# Mutations in a minibinder against bacterial diflavin flavoprotein A 1

Target, diflavin flavoprotein A 1: MDENLKKKVLRKIHYGLFVATSSSDKDTASGTINWLTQVSFKPPAVAVAIKKDSFLHKVISESGKFAINIVGKGQKDMAQTFFKGYSVENGKLGGYEIFYGSTGCPIIKASASAFECEVLNKIDFGGDHDVFIGKVVDVHACQDLESLGMMETGWYYGG

Starting binder: GEEREKEIAKLTDEVLEKYKENPEKYADEALNKLASFISNNELSDELKLRIYQVGKKIYKELGKKEGYQGYIYFLENQVPEDLQ

Here is the predicted structure of the unmutated complex.
């Protein structure tokens, strides 16, 4: 398969941009992701691909829960902040104020909107990411901004 | 343009030199600046490759710390496959 053509074709897929967060009794994880889609109305559910070797993958797997913090228009800097992980310090994650949702996952107050999931399934299909199916159990308006599309950033992740 | 490209190339070298002064202290700043150079500018593929190579060197010297891998995946994805 032509590697350059593969990247060009697969990078035509549209994504949003998100910061995934999760917490267990002892750990907090966060990471910027784009491989997310809704997959069900009843129950409301999403599929999200998380890299197997990430701390985020570990914490989601252990806790059975995660939150999706939607990146809004004008918030590329927030997305970049979460290219690395952070501990919670003085009610902040990566310098962003948080609150805890009904699942116990940290929610970034500045996000465009956020939602919380309980993991229904973790699917290991043999790739470098696992797919988590998450039932949506709570939603938060937060700043109520329009979502930032991955294509609008000029960034690439995929292909 | 060409002036901005030369400026970013110089800044990339300066990021590496400052990082070397105290790797543990400056690792976050270094990797974040490299990502910002690509995020905030339209750069040639050649300069993107150079920025990625600097970031990869830093990441390797830090022992491939799990907390920094998101930067490397980002930088890698901005460079054409055939240049890597």
């Amino acid at each position: 398969m032509d590697e350059n053509l593969k990247k060009k074709v697969l990078r035509k897929i549209h994504y949003g941009l998100f910061v995934a967060t999760s917490s267990s009794d002892k750990d907090t994880a966060s990471g910027t992701i784009n491989w997310l889609t809704q997959v069900s109305f009843k129950p409301p559910a999403v599929a999200v691909a998380i890299k197997k070797d990430s701390f985020l993958h570990k914490v989601i797997s252990e806790s059975g829960k995660f939150a999706i913090n939607i990146v809004g228009k004008g918030q590329k800097d927030m997305a970049q902040t979460f290219f690395k992980g952070y501990s919670v310090e003085n009610g902040k994650l990566g310098g962003y104020e948080i609150f805890y949702g009904s699942t116990g996952c940290p929610i970034i107050k500045a996000s465009a909107s956020a939602f919380e999931c309980e993991v229904l399934n973790k699917i290991d299909f043999g790739g470098d990411h696992d797919v988590f199916i998450g039932k949506v159990v709570d939603v938060h308006a937060c700043q109520d901004l329009e979502s930032l599309g991955m294509m609008e950033t000029g960034w690439y992740y995929g292909g | 343009g060409e002036e901005r490209e030369k400026e970013i190339a110089k800044l990339t070298d300066e990021v590496l030199e400052k990082y070397k002064e105290n790797p543990e202290k400056y690792a976050d700043e270094a990797l974040n600046k490299l990502a910002s150079f690509i995020s905030n500018n339209e750069l040639s593929d050649e300069l993107k490759l150079r920025i990625y190579q600097v970031g990869k060197k830093i990441y390797k010297e830090l022992g491939k710390k799990e907390g920094y891998q998101g930067y490397i995946y980002f930088l890698e994805n901005q460079v054409p496959e055939d240049l890597q």

All structures and binding outcomes described here are computed, and none has been measured.

## Contacts with the target's Q80, F83 and Y156

The first mutant changes the starting binder, the initial reference, by D to A at position 28, F to Y at position 74 and Q to D at position 78. It is predicted to bind much worse and cannot be placed reliably on the target. In the reference, D28 forms a salt bridge with target K84, F74 lies against target F83 and W155, and Q78 hydrogen-bonds to the backbone of target Y156. Disturbing any of these could explain the loss.

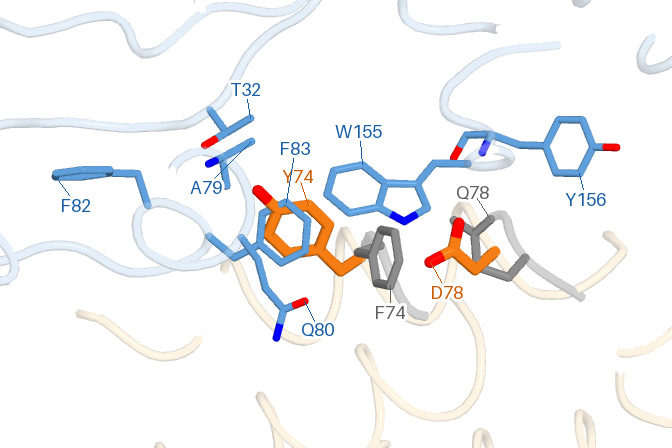
F to Y at position 74 and Q to D at position 78 are laid onto the reference pose near target F83, W155 and Y156, with old side chains gray, new ones orange and target residues blue. Here and below, any dashes link polar atoms that lie close in one sampled model; the text follows the consensus of the predictions, so the two can differ.

Combining A to Q at position 35, E to D at position 66 and E to M at position 81 is predicted to weaken binding greatly. The reference fits A35 against target Q80 and F83, hydrogen-bonds E66 to the backbone of target F55, and pairs E81 with target K7. Crowding, shorter reach and lost charge are all plausible causes, but the mutant yields no dependable complex to inspect.

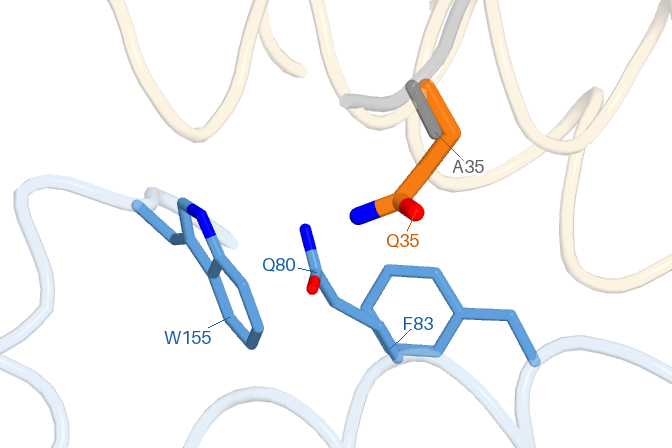
A to Q at position 35 is shown with target Q80, F83 and W155.

With only Q to E at position 78, the design is expected to be a much weaker binder, and its placement is uncertain. Glutamate has nearly the shape of glutamine but cannot normally donate a hydrogen bond. The backbone of target Y156 may therefore need a donor, which the earlier aspartate also lacks.

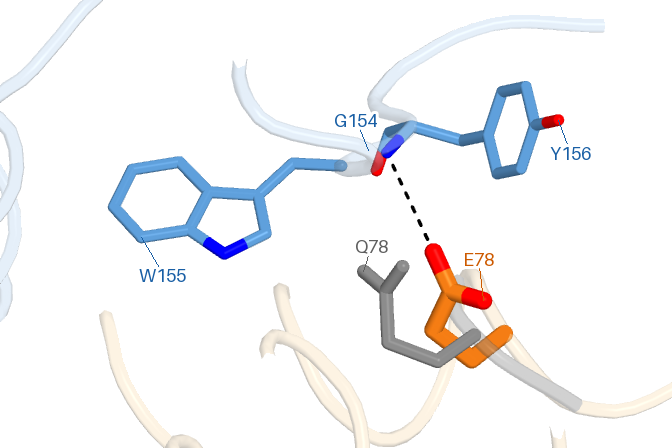
Q to E at position 78 is shown beside target G154, W155 and Y156.

## Around the target's W155 and D53 to F55

Together, S to L at position 39, Q to K at position 69 and Y to W at position 73 are predicted to strengthen binding, and this mutant becomes the reference. On the binder's second helix, S39 hydrogen-bonds to target K76, Q80 and W155. L39 instead rests against Q80, F83 and W155 and bonds to W155 through its backbone, so a nonpolar side chain plausibly suits this aromatic patch.

On the fourth helix, K69 keeps the bond to the backbone of target D53 but not to its side chain. W73 trades tyrosine's bond to D53 for broader contact across target K51, D53 and S54. Elsewhere, binder K48 and G67 gain hydrogen bonds to target Y156 and G85, respectively, while binder F74 loses touch with W155. No single mutation can be credited.

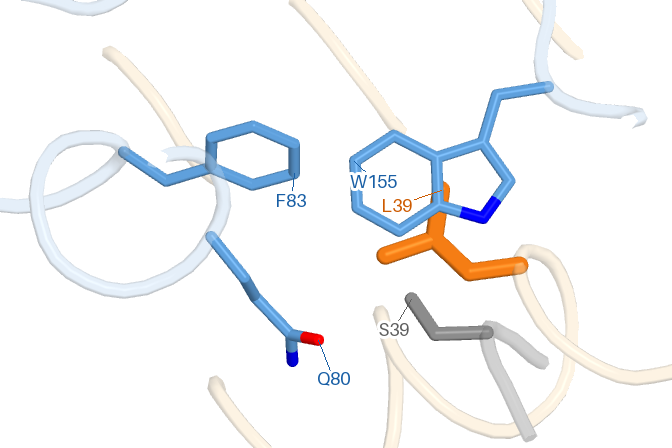
S to L at position 39 is shown among target Q80, F83 and W155.

E to R at position 66 is predicted to diminish binding sharply. Arginine still lies against target F55 but loses the hydrogen bond to its backbone. Glutamate probably accepts that bond from the backbone NH, a role that arginine's side chain cannot fill.

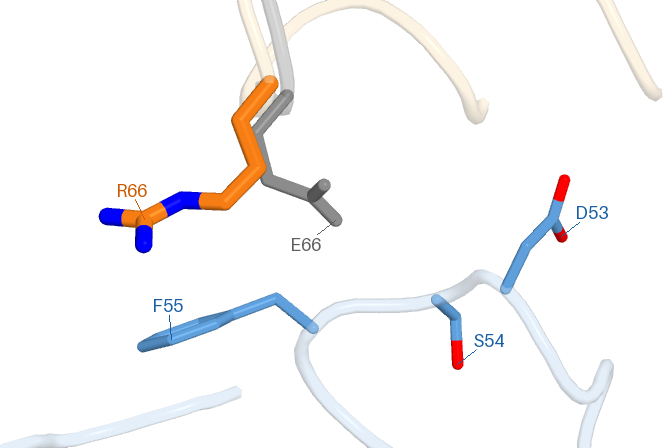
E to R at position 66 is shown with target D53, S54 and F55.

A mutant with L to T at position 39, K to R at position 69 and F to W at position 74 is predicted to bind far worse. T39 hydrogen-bonds to target Q80 and W155, and W74 reaches W155, but binder positions 35 and 39 both lose contact with target F83. R69 forms a salt bridge with target D53 while approaching the like charge of target K51. Poorer coverage of F83 and repulsion may outweigh the new contacts.

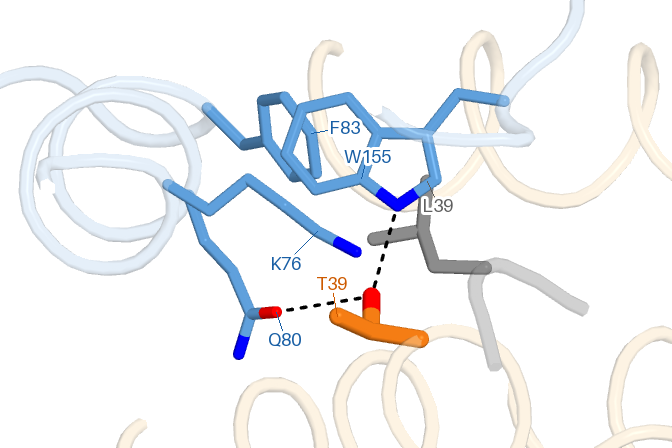
L to T at position 39 is shown with target K76, Q80, F83 and W155.

## Charged and polar positions around the site

D to R at position 28, A to L at position 35 and P to R at position 80 are together predicted to weaken binding severely, leaving no trustworthy model of the complex. In the reference, D28 pairs with target K84, A35 sits against target F83, and P80 only grazes target N4 and K7. Both arginines would face lysines, and leucine may be too bulky for alanine's space.

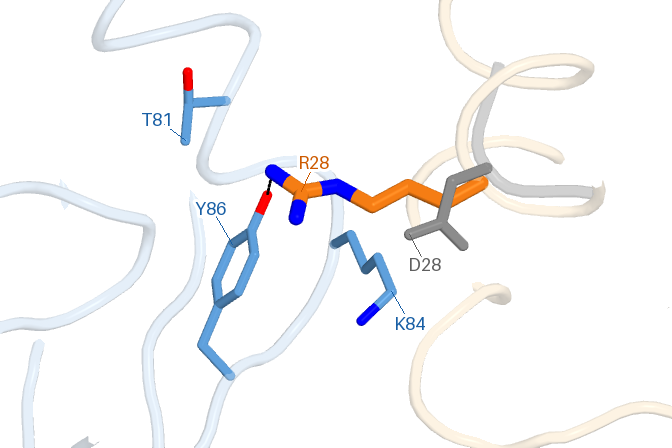
D to R at position 28 is shown near target T81, K84 and Y86.

After K to Y at position 48, the design is expected to be a far weaker binder. K48, on the binder's third helix, hydrogen-bonds to target Y156. A rigid ring may not reproduce the reach of the flexible lysine, although the mutant's position is too uncertain to confirm this.

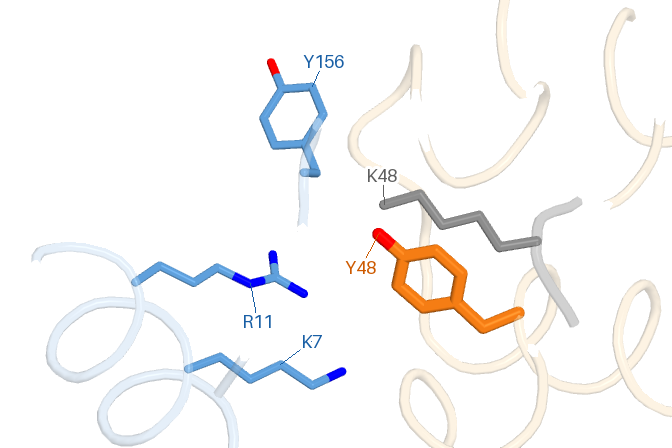
K to Y at position 48 is shown with target K7, R11 and Y156.

E to H at position 81 is predicted to diminish binding greatly. In the current reference, this loop glutamate forms a salt bridge with target K6 despite lying near the acidic target E3. Histidine touches E3 but loses the bridge, suggesting that the attraction matters more than the repulsion.

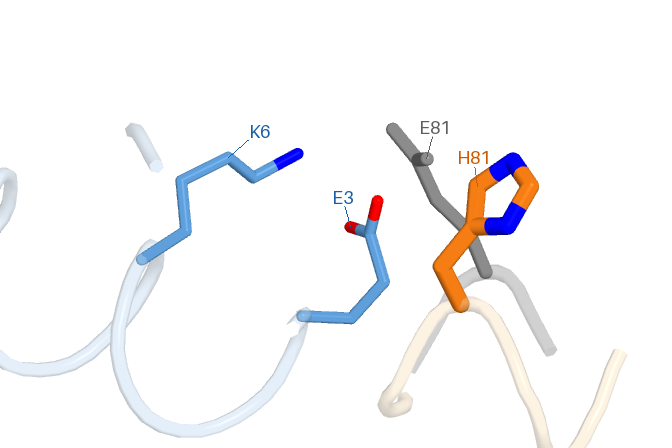
E to H at position 81 is shown beside target E3 and K6.

The mutant with E to R at position 81 is predicted to bind worse. Arginine could in principle pair with target E3, yet it makes no lasting contact and gives up the bridge to target K6. The contacts do not explain why it costs less than histidine.

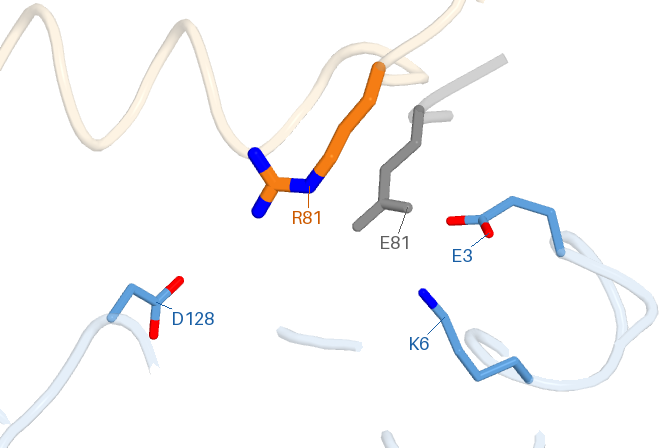
E to R at position 81 is shown with target E3, K6 and D128.

Introducing S to R at position 36, E to W at position 66 and Y to I at position 71 is predicted to weaken binding drastically, and no clear binding mode emerges. The mutations remove the side chains that hydrogen-bond to target Q80 and F55, along with the ring that lies against target F83 and K84. Their effects cannot be separated.

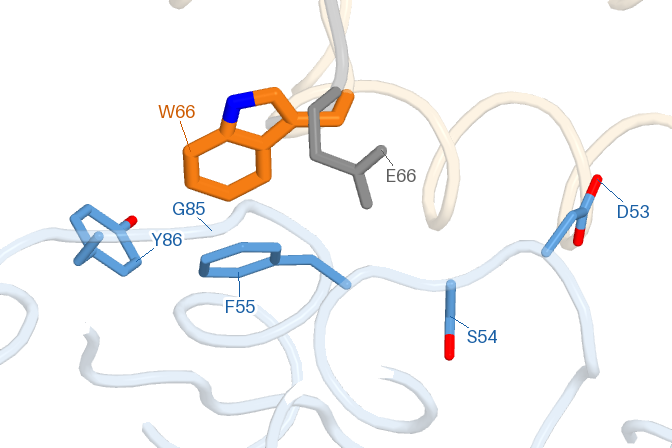
E to W at position 66 is laid onto the reference pose near target D53, S54, F55 and G85.

A design with D to E at position 28, K to R at position 48 and P to G at position 80 is expected to be a much weaker binder. It has no reliable placement, although every charge is preserved. The longer side chains may misalign with target K84 and Y156, or glycine may loosen the binder's loop.

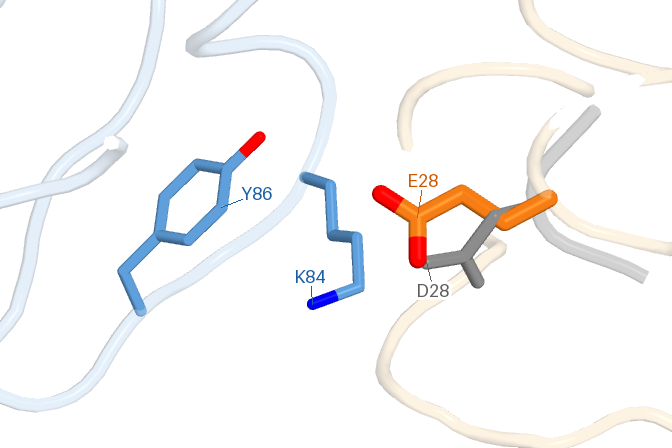
D to E at position 28 is shown with target K84 and Y86.

## Along the binder's fourth helix

E to D at position 66, Y to H at position 71 and N to I at position 77 give a mutant predicted to bind far worse, with an unresolved orientation. The reference's N77 side chain hydrogen-bonds to target R11 and the backbone of target G158, which isoleucine's cannot do. The smaller D66 and H71 may also fall short of target F55 and F83.

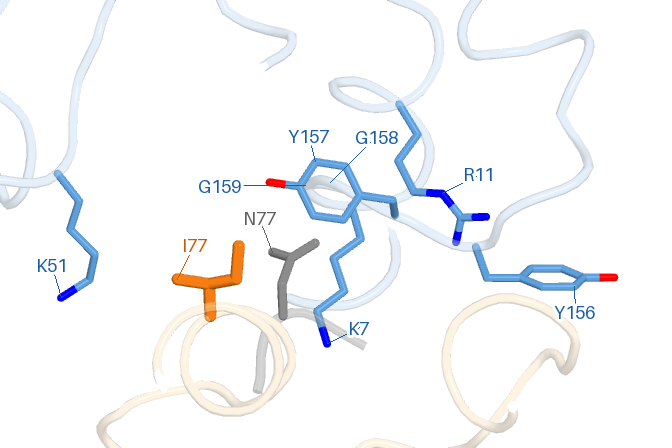
N to I at position 77 is shown among target K7, R11, Y157 and G158.

The combination of G to L at position 67, Y to R at position 68 and E to K at position 81 is predicted to diminish binding strongly. L67 keeps the backbone bond to target G85 and adds close contact there. However, R68 puts a positive charge where tyrosine lay against target K84, K81 loses the bridge to target K6, and binder K48 and E66 lose their hydrogen bonds. These losses seem the likelier causes.

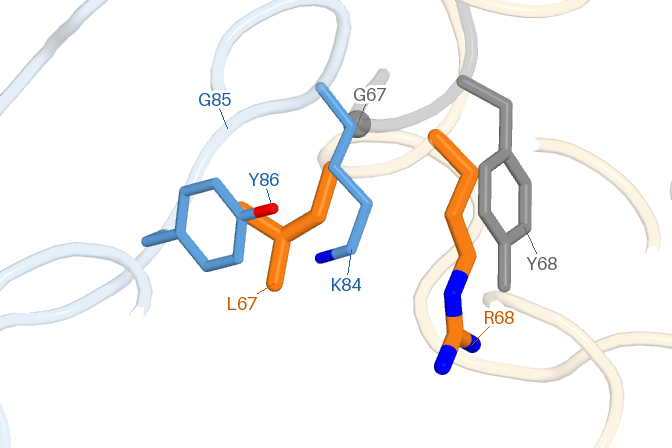
G to L at position 67 and Y to R at position 68 are shown with target K84, G85 and Y86.

G to Q at position 67 is predicted to boost binding and is carried into the reference. The backbone-to-backbone bond with target G85 persists, and the new side chain settles against target K84 and G85. The gain probably comes from covering surface that glycine leaves open while preserving the other contacts.

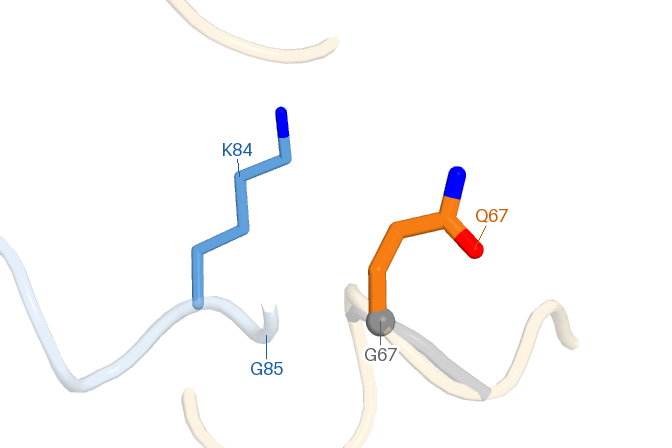
G to Q at position 67 is shown beside target K84 and G85.

On this reference, E to R at position 66 is predicted to weaken binding greatly. Arginine again touches target F55 without bonding to its backbone, and binder N77 no longer fits closely against target G158. The repeat supports a need for a hydrogen-bond acceptor at position 66.

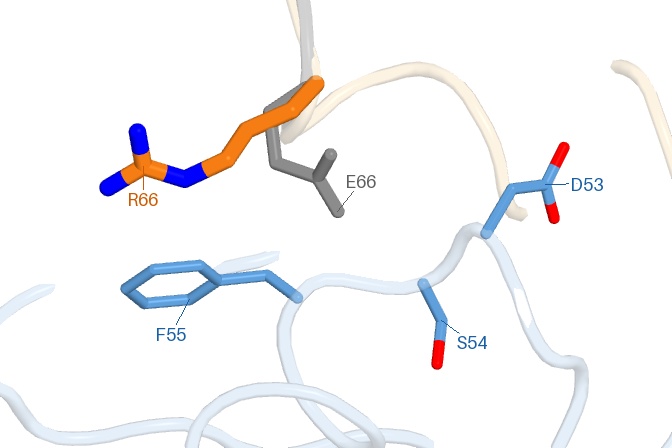
E to R at position 66 is shown near target D53, S54 and F55.

With N to Q at position 77, the design is predicted to bind much worse. N77 engages target K7, R11, Y157 and G158, whereas Q77 holds no stable contact, and binder Q78 also loses its bond to target Y156. The amide group is unchanged, so the extra methylene probably puts it out of register.

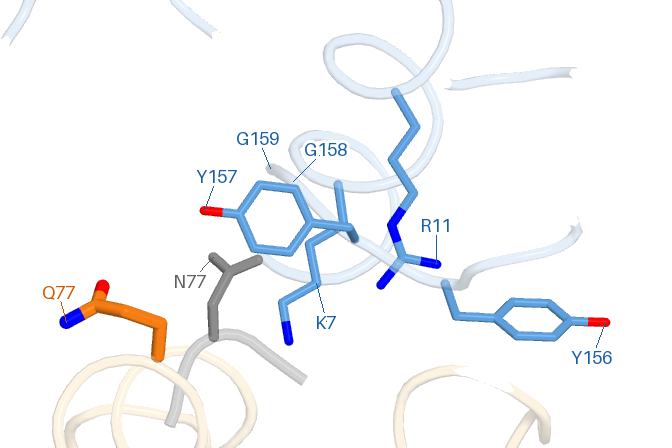
N to Q at position 77 is shown with target K7, R11, Y156, Y157 and G158.

## The interface as a whole

The best design carries S to L at position 39, G to Q at position 67, Q to K at position 69 and Y to W at position 73. It is expected to be a much stronger binder than the starting design, and its interface is modelled with confidence.

Final binder: GEEREKEIAKLTDEVLEKYKENPEKYADEALNKLASFILNNELSDELKLRIYQVGKKIYKELGKKEQYKGYIWFLENQVPEDLQ

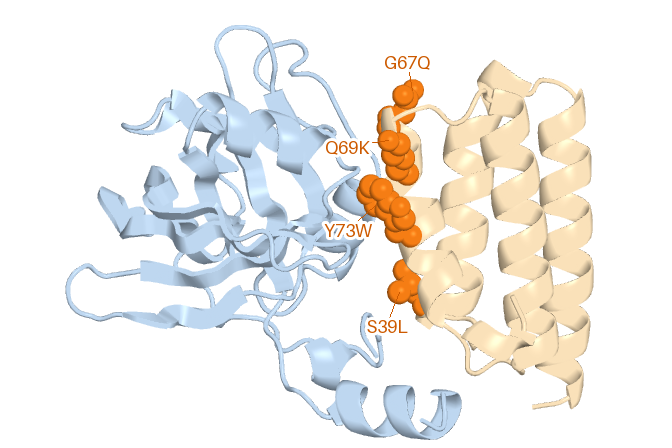
The final complex is shown with the target pale blue, the binder pale orange and the side chains that differ from the start as orange spheres.

The predictions favor precisely placed polar side chains on the binder: glutamate at 66 for the backbone of target F55, asparagine at 77 for target R11 and G158, lysine at 48 and glutamine at 78 for target Y156, and glutamate at 81 for target K6. Single mutations support each, as they do glutamine over glycine at 67, beside target K84 and G85.

Evidence from combined mutations is less direct. It favors binder L39, a small A35, and aromatic Y71 and F74 around target F83, W73 and K69 by target D53, and D28 and Y68 by target K84. The predictions argue against positive charge facing target K6 or K84, an acid at binder position 78, and even conservative changes in length where a side chain makes a close-fitting hydrogen bond, most clearly at position 77.